Designing an antibody against a MarR-type helix-turn-helix protein

The surface in question belongs to an HTH MarR-type domain-containing protein from Spartinivicinus. An antibody Fv covers a patch of strands, loops and neighboring helices that mixes charged and aromatic side chains with exposed backbone. All structures and binding effects here are computed; none is measured.

Target: MSDLKTDSLTSALQVFRDIDPSLTIDQLIVLLTLGKEGPLRSADIKQKLNLSHHNFADVIEPLFNGHTIRKQSNASFIESGTYADDHRQRVVYVNDDGMKVLKTALSHLS

Starting design: VH: QVQLQQSGPELVRPGASVKMSCKASGYDFTYSHIHWVKQRPGQALEWIGMIQYHNSFWTLNQKFRGKATLNVDKSSNTAYMQLSSLTSEDSAVYYCARSESRRDYWGQGTTLTVSS VL: DIQMTQSPASLSASVGETVTITCRASENVNNRLTWYQQKQGKSPQLLVYNANNLHEGVPSRFSGSGSGTQFSLKINSLQPEDFGGYFCQHRRDASLTFGGGTKLEVK

Here is the predicted structure of the unmutated complex.
């Protein structure tokens, strides 16, 4: 049905696939959550998405380091840092590459 | 075309503060980050910090904690850096830059001279 | 903190020669290494991103190589406009840590 907006969602998902075909659904959800609500502490991401320690590590690590198969040039999408006024508060945020991808993908959803 | 236009040269006395600007044009910079970089004459580039336009999150090189403060004005697409308690070691050219994986945009630089 | 060690600090060469500049990271930065050219009095210009990809408009006589902790920028058949400063930079994390630079001068 045209009311399902399947073409718009397909186009948005194709943006992610074109950039990194190895991205998982959990990784897309993390990117979208950080794009909307970031920066966030790792504990807050785990709690919000109900991820165990093992699942979180498997989800988050490829987002920091990019594609792990062969030495192809895939961008990392997230970075970590501290607040400038509190170096003990470590947070994760979407980097410039990740924000560009999110902006492009979301533009298809109008 | 993307441009980062920085404010003009500054001559200040030790102990003062200075605020310099970096105005972005040619793109919607809402979702971009601005980096600030210091270069003393004949020396290497030194990263100061980064600020995100959309949420004003900012992070600093620990060397510049207490020295530099970063801000943005989203309505004018302008990033600001304030340097405090100036000494002669702060005399340098300061660049703002937007760094993407495949593209960089750099401002022309702001020369700061701190004279005793 | 990841440190970048760039060598040589200065290099003299003639037009037409081939030169190589190296950069070593104190920790693995994967392929997240960038090369810049900086002319005197100018802001840095991007040459190579992700270790071995030429930025648009950069002549093919430039090439980058390496991964992990060891990286090289090679310039084949130097042209007069190639003399100036060269810097490496890692982009593994939020900080932009630069190498100490290489001054390439005409012999």
């Amino acid at each position: 049905m045209s009311d399902l907006k399947t073409d718009s969602l397909t186009s948005a998902l194709q943006v992610f696939r074109d950039i990194d075909p190895s991205l998982t659904i959990d990784q897309l959800i993390v990117l979208l959550t950080l794009g909307k609500e970031g920066p966030l502490r790792s504990a807050d991401i785990k709690q919000k998405l109900n991820l165990s320690h093992h699942n979180f590590a498997d989800v988050i690590e490829p987002l920091f380091n990019g594609h792990t198969i062969r030495k192809q040039s895939n961008a990392s999408f997230i970075e970590s840092g501290t607040y400038a006024d509190d170096h003990r508060q470590r947070v994760v945020y979407v980097n410039d590459d990740g924000m560009k991808v999110l902006k492009t993908a979301l533009s298809h959803l109008s | 075309q993307v441009q980062l236009q920085q404010s003009g040269p500054e001559l200040v006395r030790p102990g003062a503060s200075v605020k310099m600007s970096c105005k972005a044009s040619g793109y919607d910079f809402t979702y971009s980050h601005i980096h600030w970089v210091k270069q003393r004459p004949g020396q290497a580039l030194e990263w100061i910090g980064m600020i995100q336009y959309h949420n004003s999150f900012w992070t600093l090189n620990q060397k510049f904690r207490g020295k530099a403060t970063l801000n943005v004005d989203k309505s004018s697409n302008t990033a600001y850096m304030q340097l405090s308690s100036l000494t002669s070691e702060d005399s340098a050219v300061y660049y703002c830059a937007r760094s993407e994986s495949r593209r960089d945009y750099w401002g022309q630089g702001t020369t700061l001279t701190v004279s005793s | 903190d990841i440190q970048m060690t760039q060598s040589p600090a200065s290099l003299s060469a003639s037009v037409g020669e081939t030169v190589t500049i190296t950069c070593r990271a104190s920790e693995n930065v994967n392929n997240r290494l960038t090369w810049y050219q900086q002319k005197q009095g100018k802001s840095p210009q991007l040459l190579v991103y992700n270790a071995n990809n030429l930025h648009e408009g950069v002549p093919s006589r430039f090439s980058g190589s390496g991964s992990g902790t060891q990286f090289s920028l090679k310039i084949n058949s130097l042209q007069p406009e190639d003399f100036g400063g060269y810097f490496c930079q890692h982009r593994r994390d939020a900080s932009l840590t630069f190498g100490g630079g290489t001054k390439l001068e005409v012999k």

Antibody residues carry HC for the heavy chain or LC for the light, numbered sequentially along each chain; unprefixed residues are the target's. Each variant is built on, and compared with, the best design so far, the incumbent.

If the starting design acquires HC F57R+E100Q, which way does predicted binding move? Sharply downward. HC F57, in CDR-H2, rests against P39, Y83, V91 and Y93, while HC E100, in CDR-H3, pairs with K100. Putting a charge in a greasy patch and neutralizing a salt bridge could each hurt, but the variant has no reliable pose to inspect.

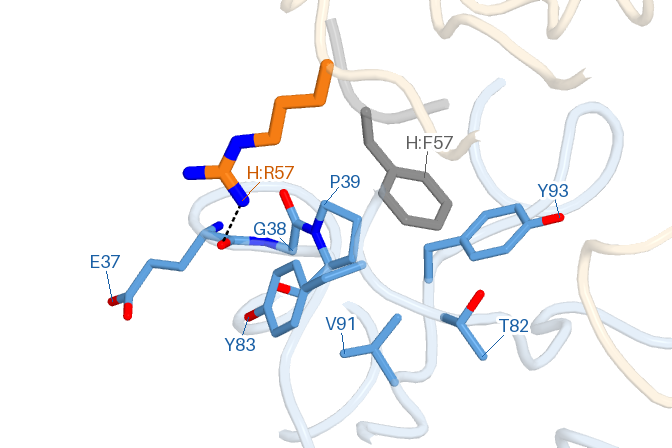
HC F57R near P39, Y83, V91 and Y93, with the old side chain gray, the new one orange and target residues blue. Dashes in these pictures mark polar contacts in a single prediction; the discussion ignores those that don't recur across predictions.

True or false: LC D93N strengthens predicted binding? False; it is essentially unchanged. This CDR-L3 aspartate only grazes E79, and the asparagine finds no lasting partner.

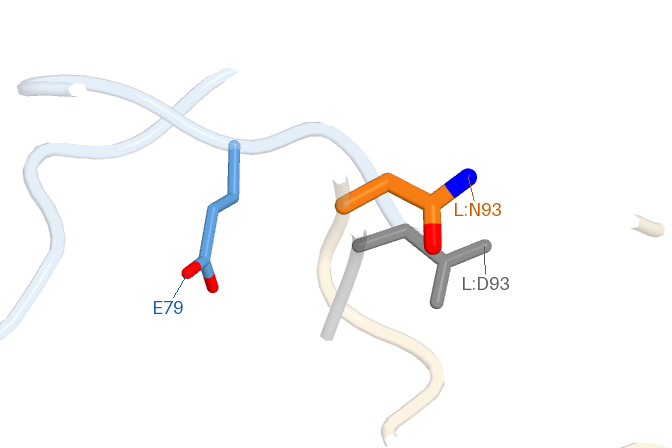
LC D93N near E79.

Does HC S32R leave predicted binding better or worse? Worse. The CDR-H1 serine brushes D96. Arginine leans against that residue but brings positive charge near K100, and the HC E100 salt bridge disappears, suggesting electrostatic interference.

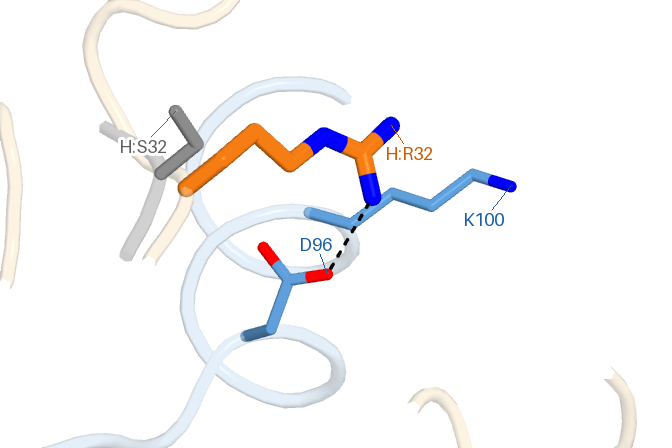
HC S32R near D96 and K100.

Does HC S32G+S101A with LC N30V weaken or strengthen modelled binding? Neither; it holds steady. HC G32 and LC V30 remain marginal, beside D96 and N65 respectively. HC A101 loses the side-chain hydrogen bond to D97 but keeps the backbone one, so the hydroxyl seems dispensable here.

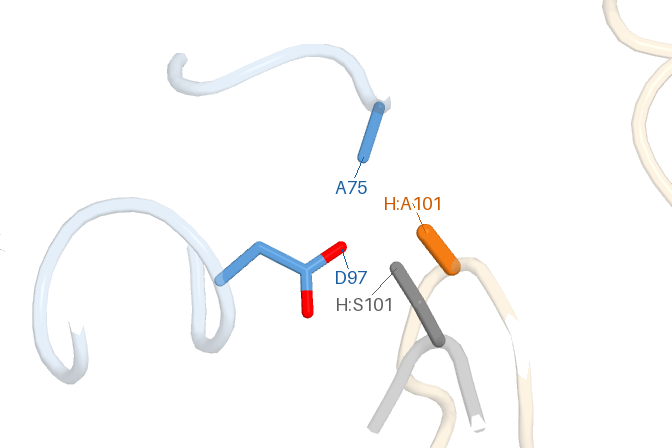
HC S101A near A75 and D97.

Is it true that LC N50T leaves predicted binding unaffected? Yes, essentially. CDR-L2 gives up its hydrogen bond to S73, which apparently contributes little.

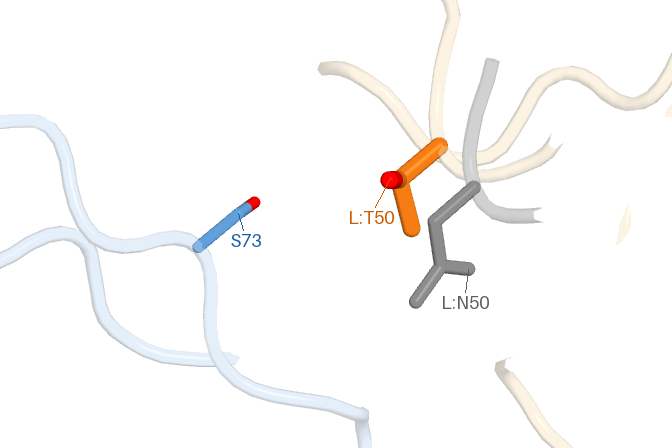
LC N50T near S73.

Suppose the incumbent gains HC T59V+S101D and LC R32V: where does predicted binding go? Far down, with no dependable pose. Valine cannot reproduce the hydrogen bond from HC T59 to the T82 backbone, and HC D101 would face the like-charged D97. LC R32 had only skimmed A75, S76 and D97. The blame cannot be divided.

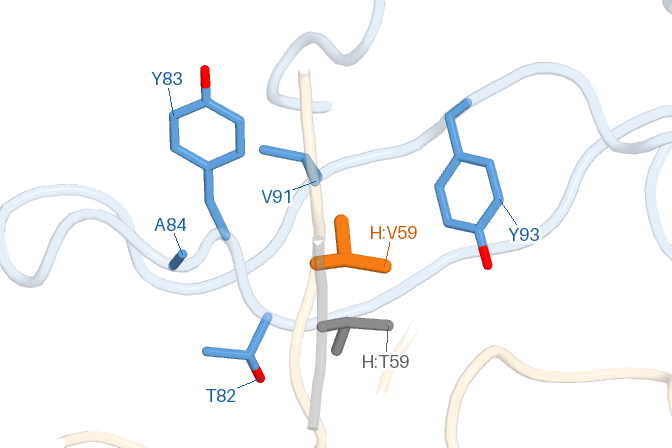
HC T59V near T82, Y83 and A84.

True or false: LC L96H improves computed binding? True, and this variant becomes the incumbent. The CDR-L3 leucine has no stable contact, whereas histidine hydrogen-bonds to E79, plausibly supplying a donor the carboxylate can use. Hydrogen bonds also appear from HC H35 to D96 and from LC N30 to N65.

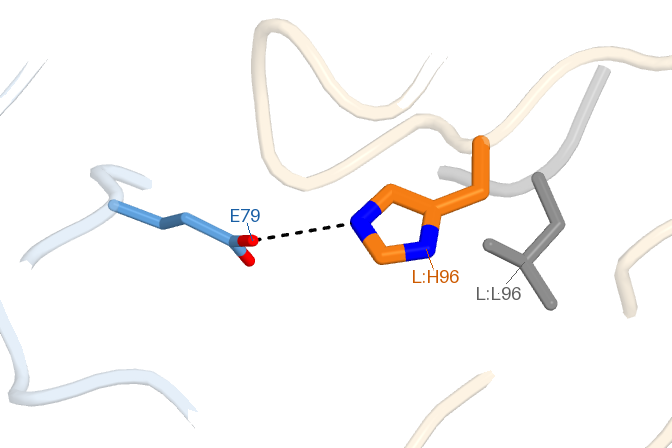
LC L96H near E79.

Is predicted binding better or worse with HC W58M+S101K and LC R32M? Worse. HC M58 still holds A84, HC K101 keeps its backbone bond to D97, and LC M32 still lies against S76. Those contacts explain little, though backbone bonds elsewhere are lost, between HC H33 and V94 and between LC A94 and S80.

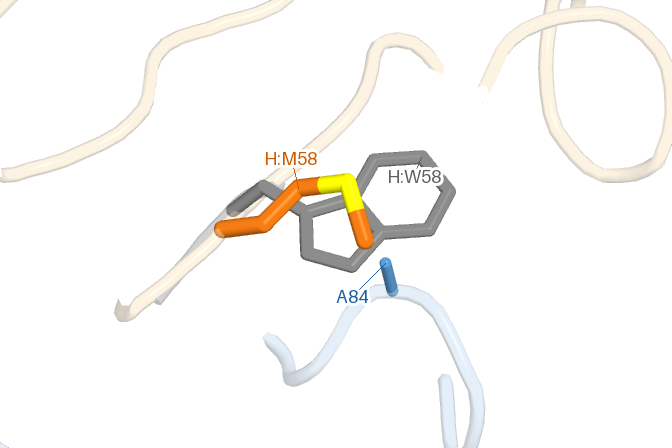
HC W58M beside A84.

Does LC N31I+D93N weaken or strengthen predicted binding? It strengthens it, and both changes are kept. LC I31, in CDR-L1, only brushes N74, but LC N93 now hydrogen-bonds to the backbone and side chain of S80, and LC R32 gains a salt bridge to E79. Since LC D93N was neutral earlier, its effect may depend on LC H96 or LC I31, or the isoleucine may itself contribute.

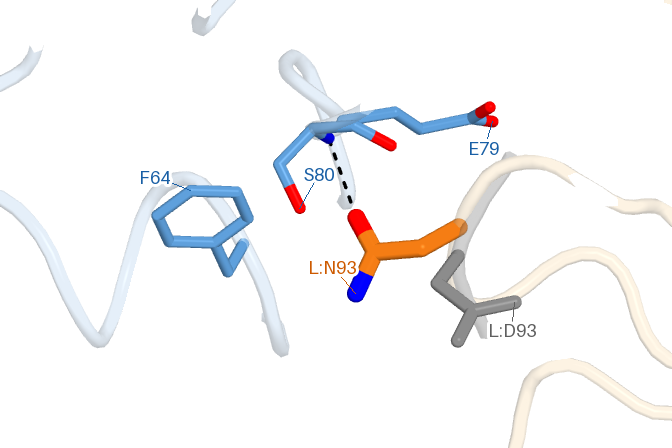
LC D93N near F64, E79 and S80.

Would HC E100R+S101Y with LC N30R leave predicted binding untouched? No, it drops steeply. HC R100 replaces attraction to K100 with like charge, and HC Y101 trades its hydrogen bonds to D97 for packing against I19, D97 and K100. A new salt bridge from LC R30 to E61 evidently cannot compensate.

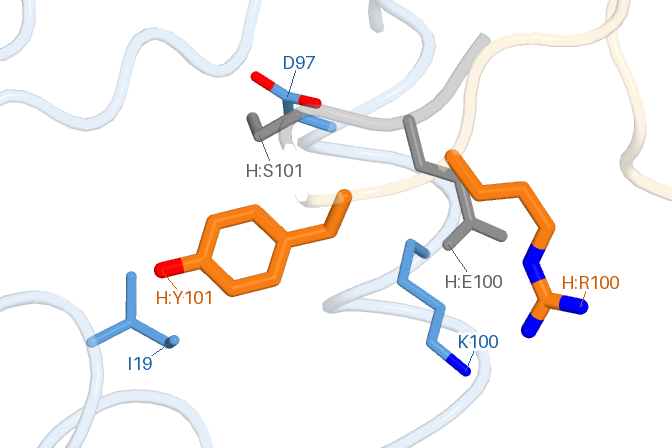
HC S101Y and E100R near I19, D97 and K100, with the old binder laid onto the new pose.

With HC S99P and LC R91Y+N93K, which way does modelled binding move? A long way down. HC position 99 and LC position 91 only graze the target before and after. LC K93, however, abandons the S80 hydrogen bonds, and LC R32 loses its bridge to E79. Those losses are plausible causes, although proline could also strain CDR-H3.

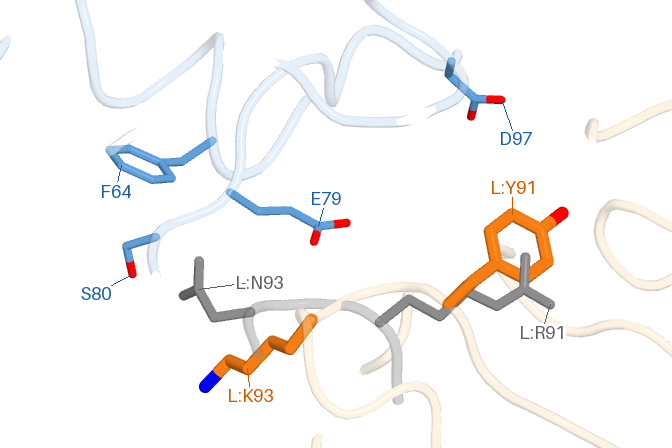
LC N93K and R91Y near F64, E79, S80 and D97.

True or false: HC H33Y+N55H+D104R strengthens predicted binding? True, and all three changes join the incumbent. HC Y33, in CDR-H1, retains the bond to the V94 backbone and lies against Y93, N95 and D96. HC H55, in CDR-H2, shifts its hydrogen bond from the backbone of G38 to that of G35 and packs against both glycines and M99. HC R104 makes no steady contact, but LC R91 now pairs with D96. Better ring packing and a more positive charge near the acidic patch may both help.

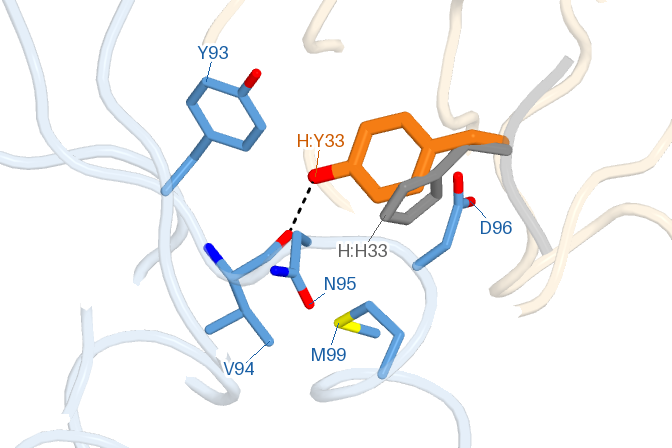
HC H33Y near Y93, V94, N95, D96 and M99.

Does HC W58Y with LC N30Q make predicted binding better or worse? Much worse. Tyrosine preserves the backbone bond and packing with A84, while glutamine loosens the contact with N65. The bonds from HC T59 to T82 and HC H35 to D96 vanish, suggesting a disturbance beyond the changed sites.

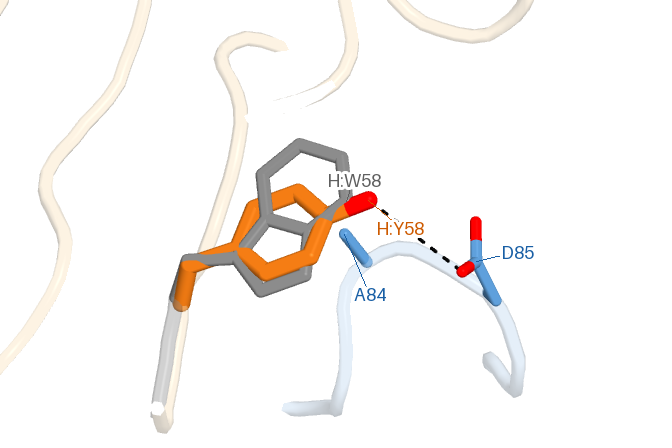
HC W58Y near A84 and D85.

Does HC Y33K+T59V weaken or strengthen computed binding? It weakens it greatly. Lysine gains a salt bridge to D96 but gives up packing on N95 and D96, and valine forfeits the T82 backbone bond. Both variants containing HC T59V fare badly, which implicates the missing hydroxyl without isolating it.

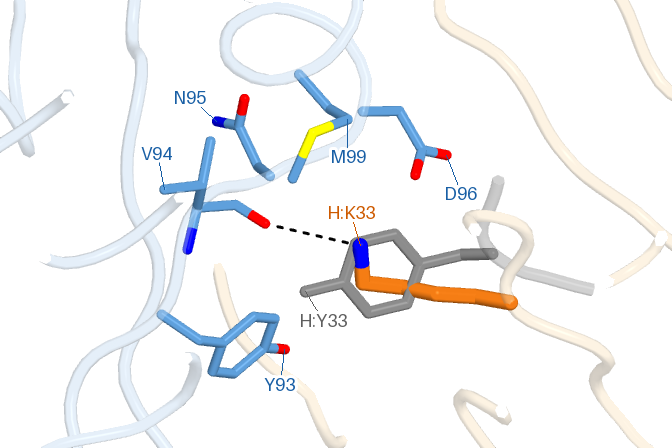
HC Y33K near Y93, V94, N95 and D96.

Is it true that HC W58T with LC R92F leaves predicted binding unaffected? No, it falls. Threonine maintains the A84 contacts, but in CDR-L3 phenylalanine loses the arginine's packing on F64 and hydrogen bond to N65. Every replacement of HC W58 accompanies a decline despite retaining A84, so tryptophan may support the loop, though it is never changed alone.

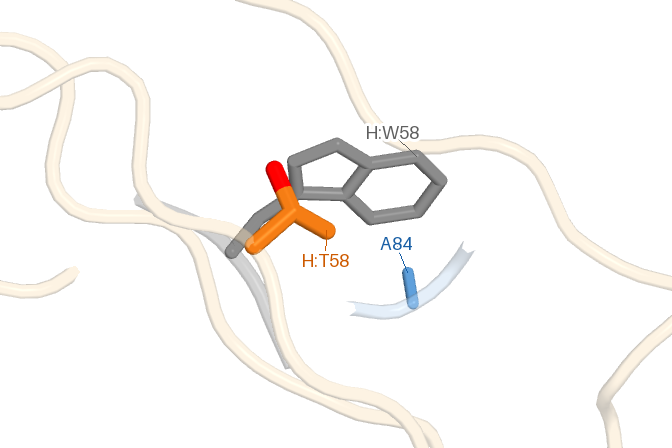
HC W58T beside A84.

If the incumbent acquires LC N50L+N53D, where does predicted binding head? Downward. Leucine settles against N74, which the asparagine only brushed, and LC position 53 stays out of steady contact. The cost may lie elsewhere: HC Y31 leaves K103, HC H55 leaves M99, and HC S101 loses its backbone bond to D97.

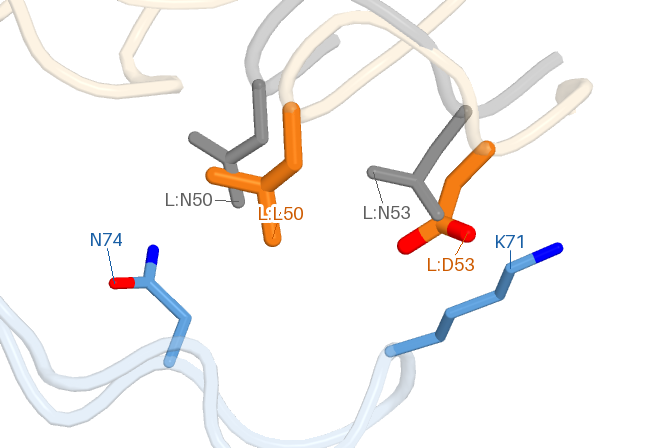
LC N50L and N53D near K71 and N74.

The best design overall carries HC H33Y+N55H+D104R and LC N31I+D93N+L96H. It has a confidently modelled interface and is predicted to bind far better than the start.

Final design: VH: QVQLQQSGPELVRPGASVKMSCKASGYDFTYSYIHWVKQRPGQALEWIGMIQYHHSFWTLNQKFRGKATLNVDKSSNTAYMQLSSLTSEDSAVYYCARSESRRRYWGQGTTLTVSS VL: DIQMTQSPASLSASVGETVTITCRASENVNIRLTWYQQKQGKSPQLLVYNANNLHEGVPSRFSGSGSGTQFSLKINSLQPEDFGGYFCQHRRNASHTFGGGTKLEVK

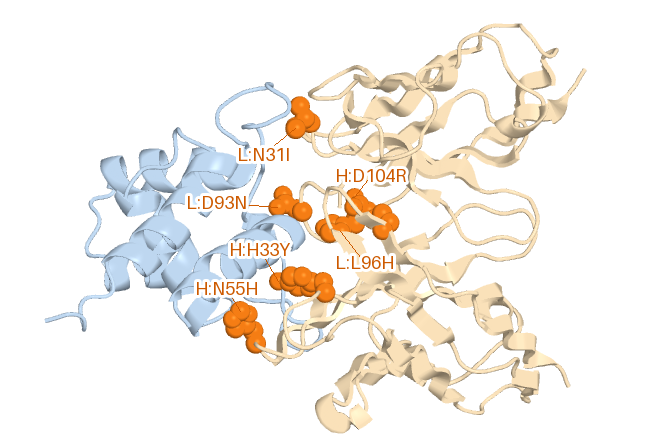
The final complex, with the target pale blue, the binder pale orange and side chains that differ from the start as orange spheres.

What, then, does this target want? The predictions favor rings at HC positions 33, 55 and 57, covering the stretch from Y93 to D96, the G35 and M99 patch, and P39 with Y83. They favor keeping HC W58 and HC T59 along the backbone of A84 and T82, an acid at HC position 100 facing K100, and a small, neutral residue at HC position 101 beside D97. On the light chain they favor hydrogen-bond donors and positive charge: LC H96 and LC R32 for E79, LC N93 for S80, LC R91 for D96, and LC R92 for N65.

The predictions discourage arginine near K100, large or charged residues at HC position 101, and sacrificing packing or backbone hydrogen bonds for a new salt bridge. Because most changes come in groups, the evidence is firmest for LC L96H and against HC S32R, each tested alone.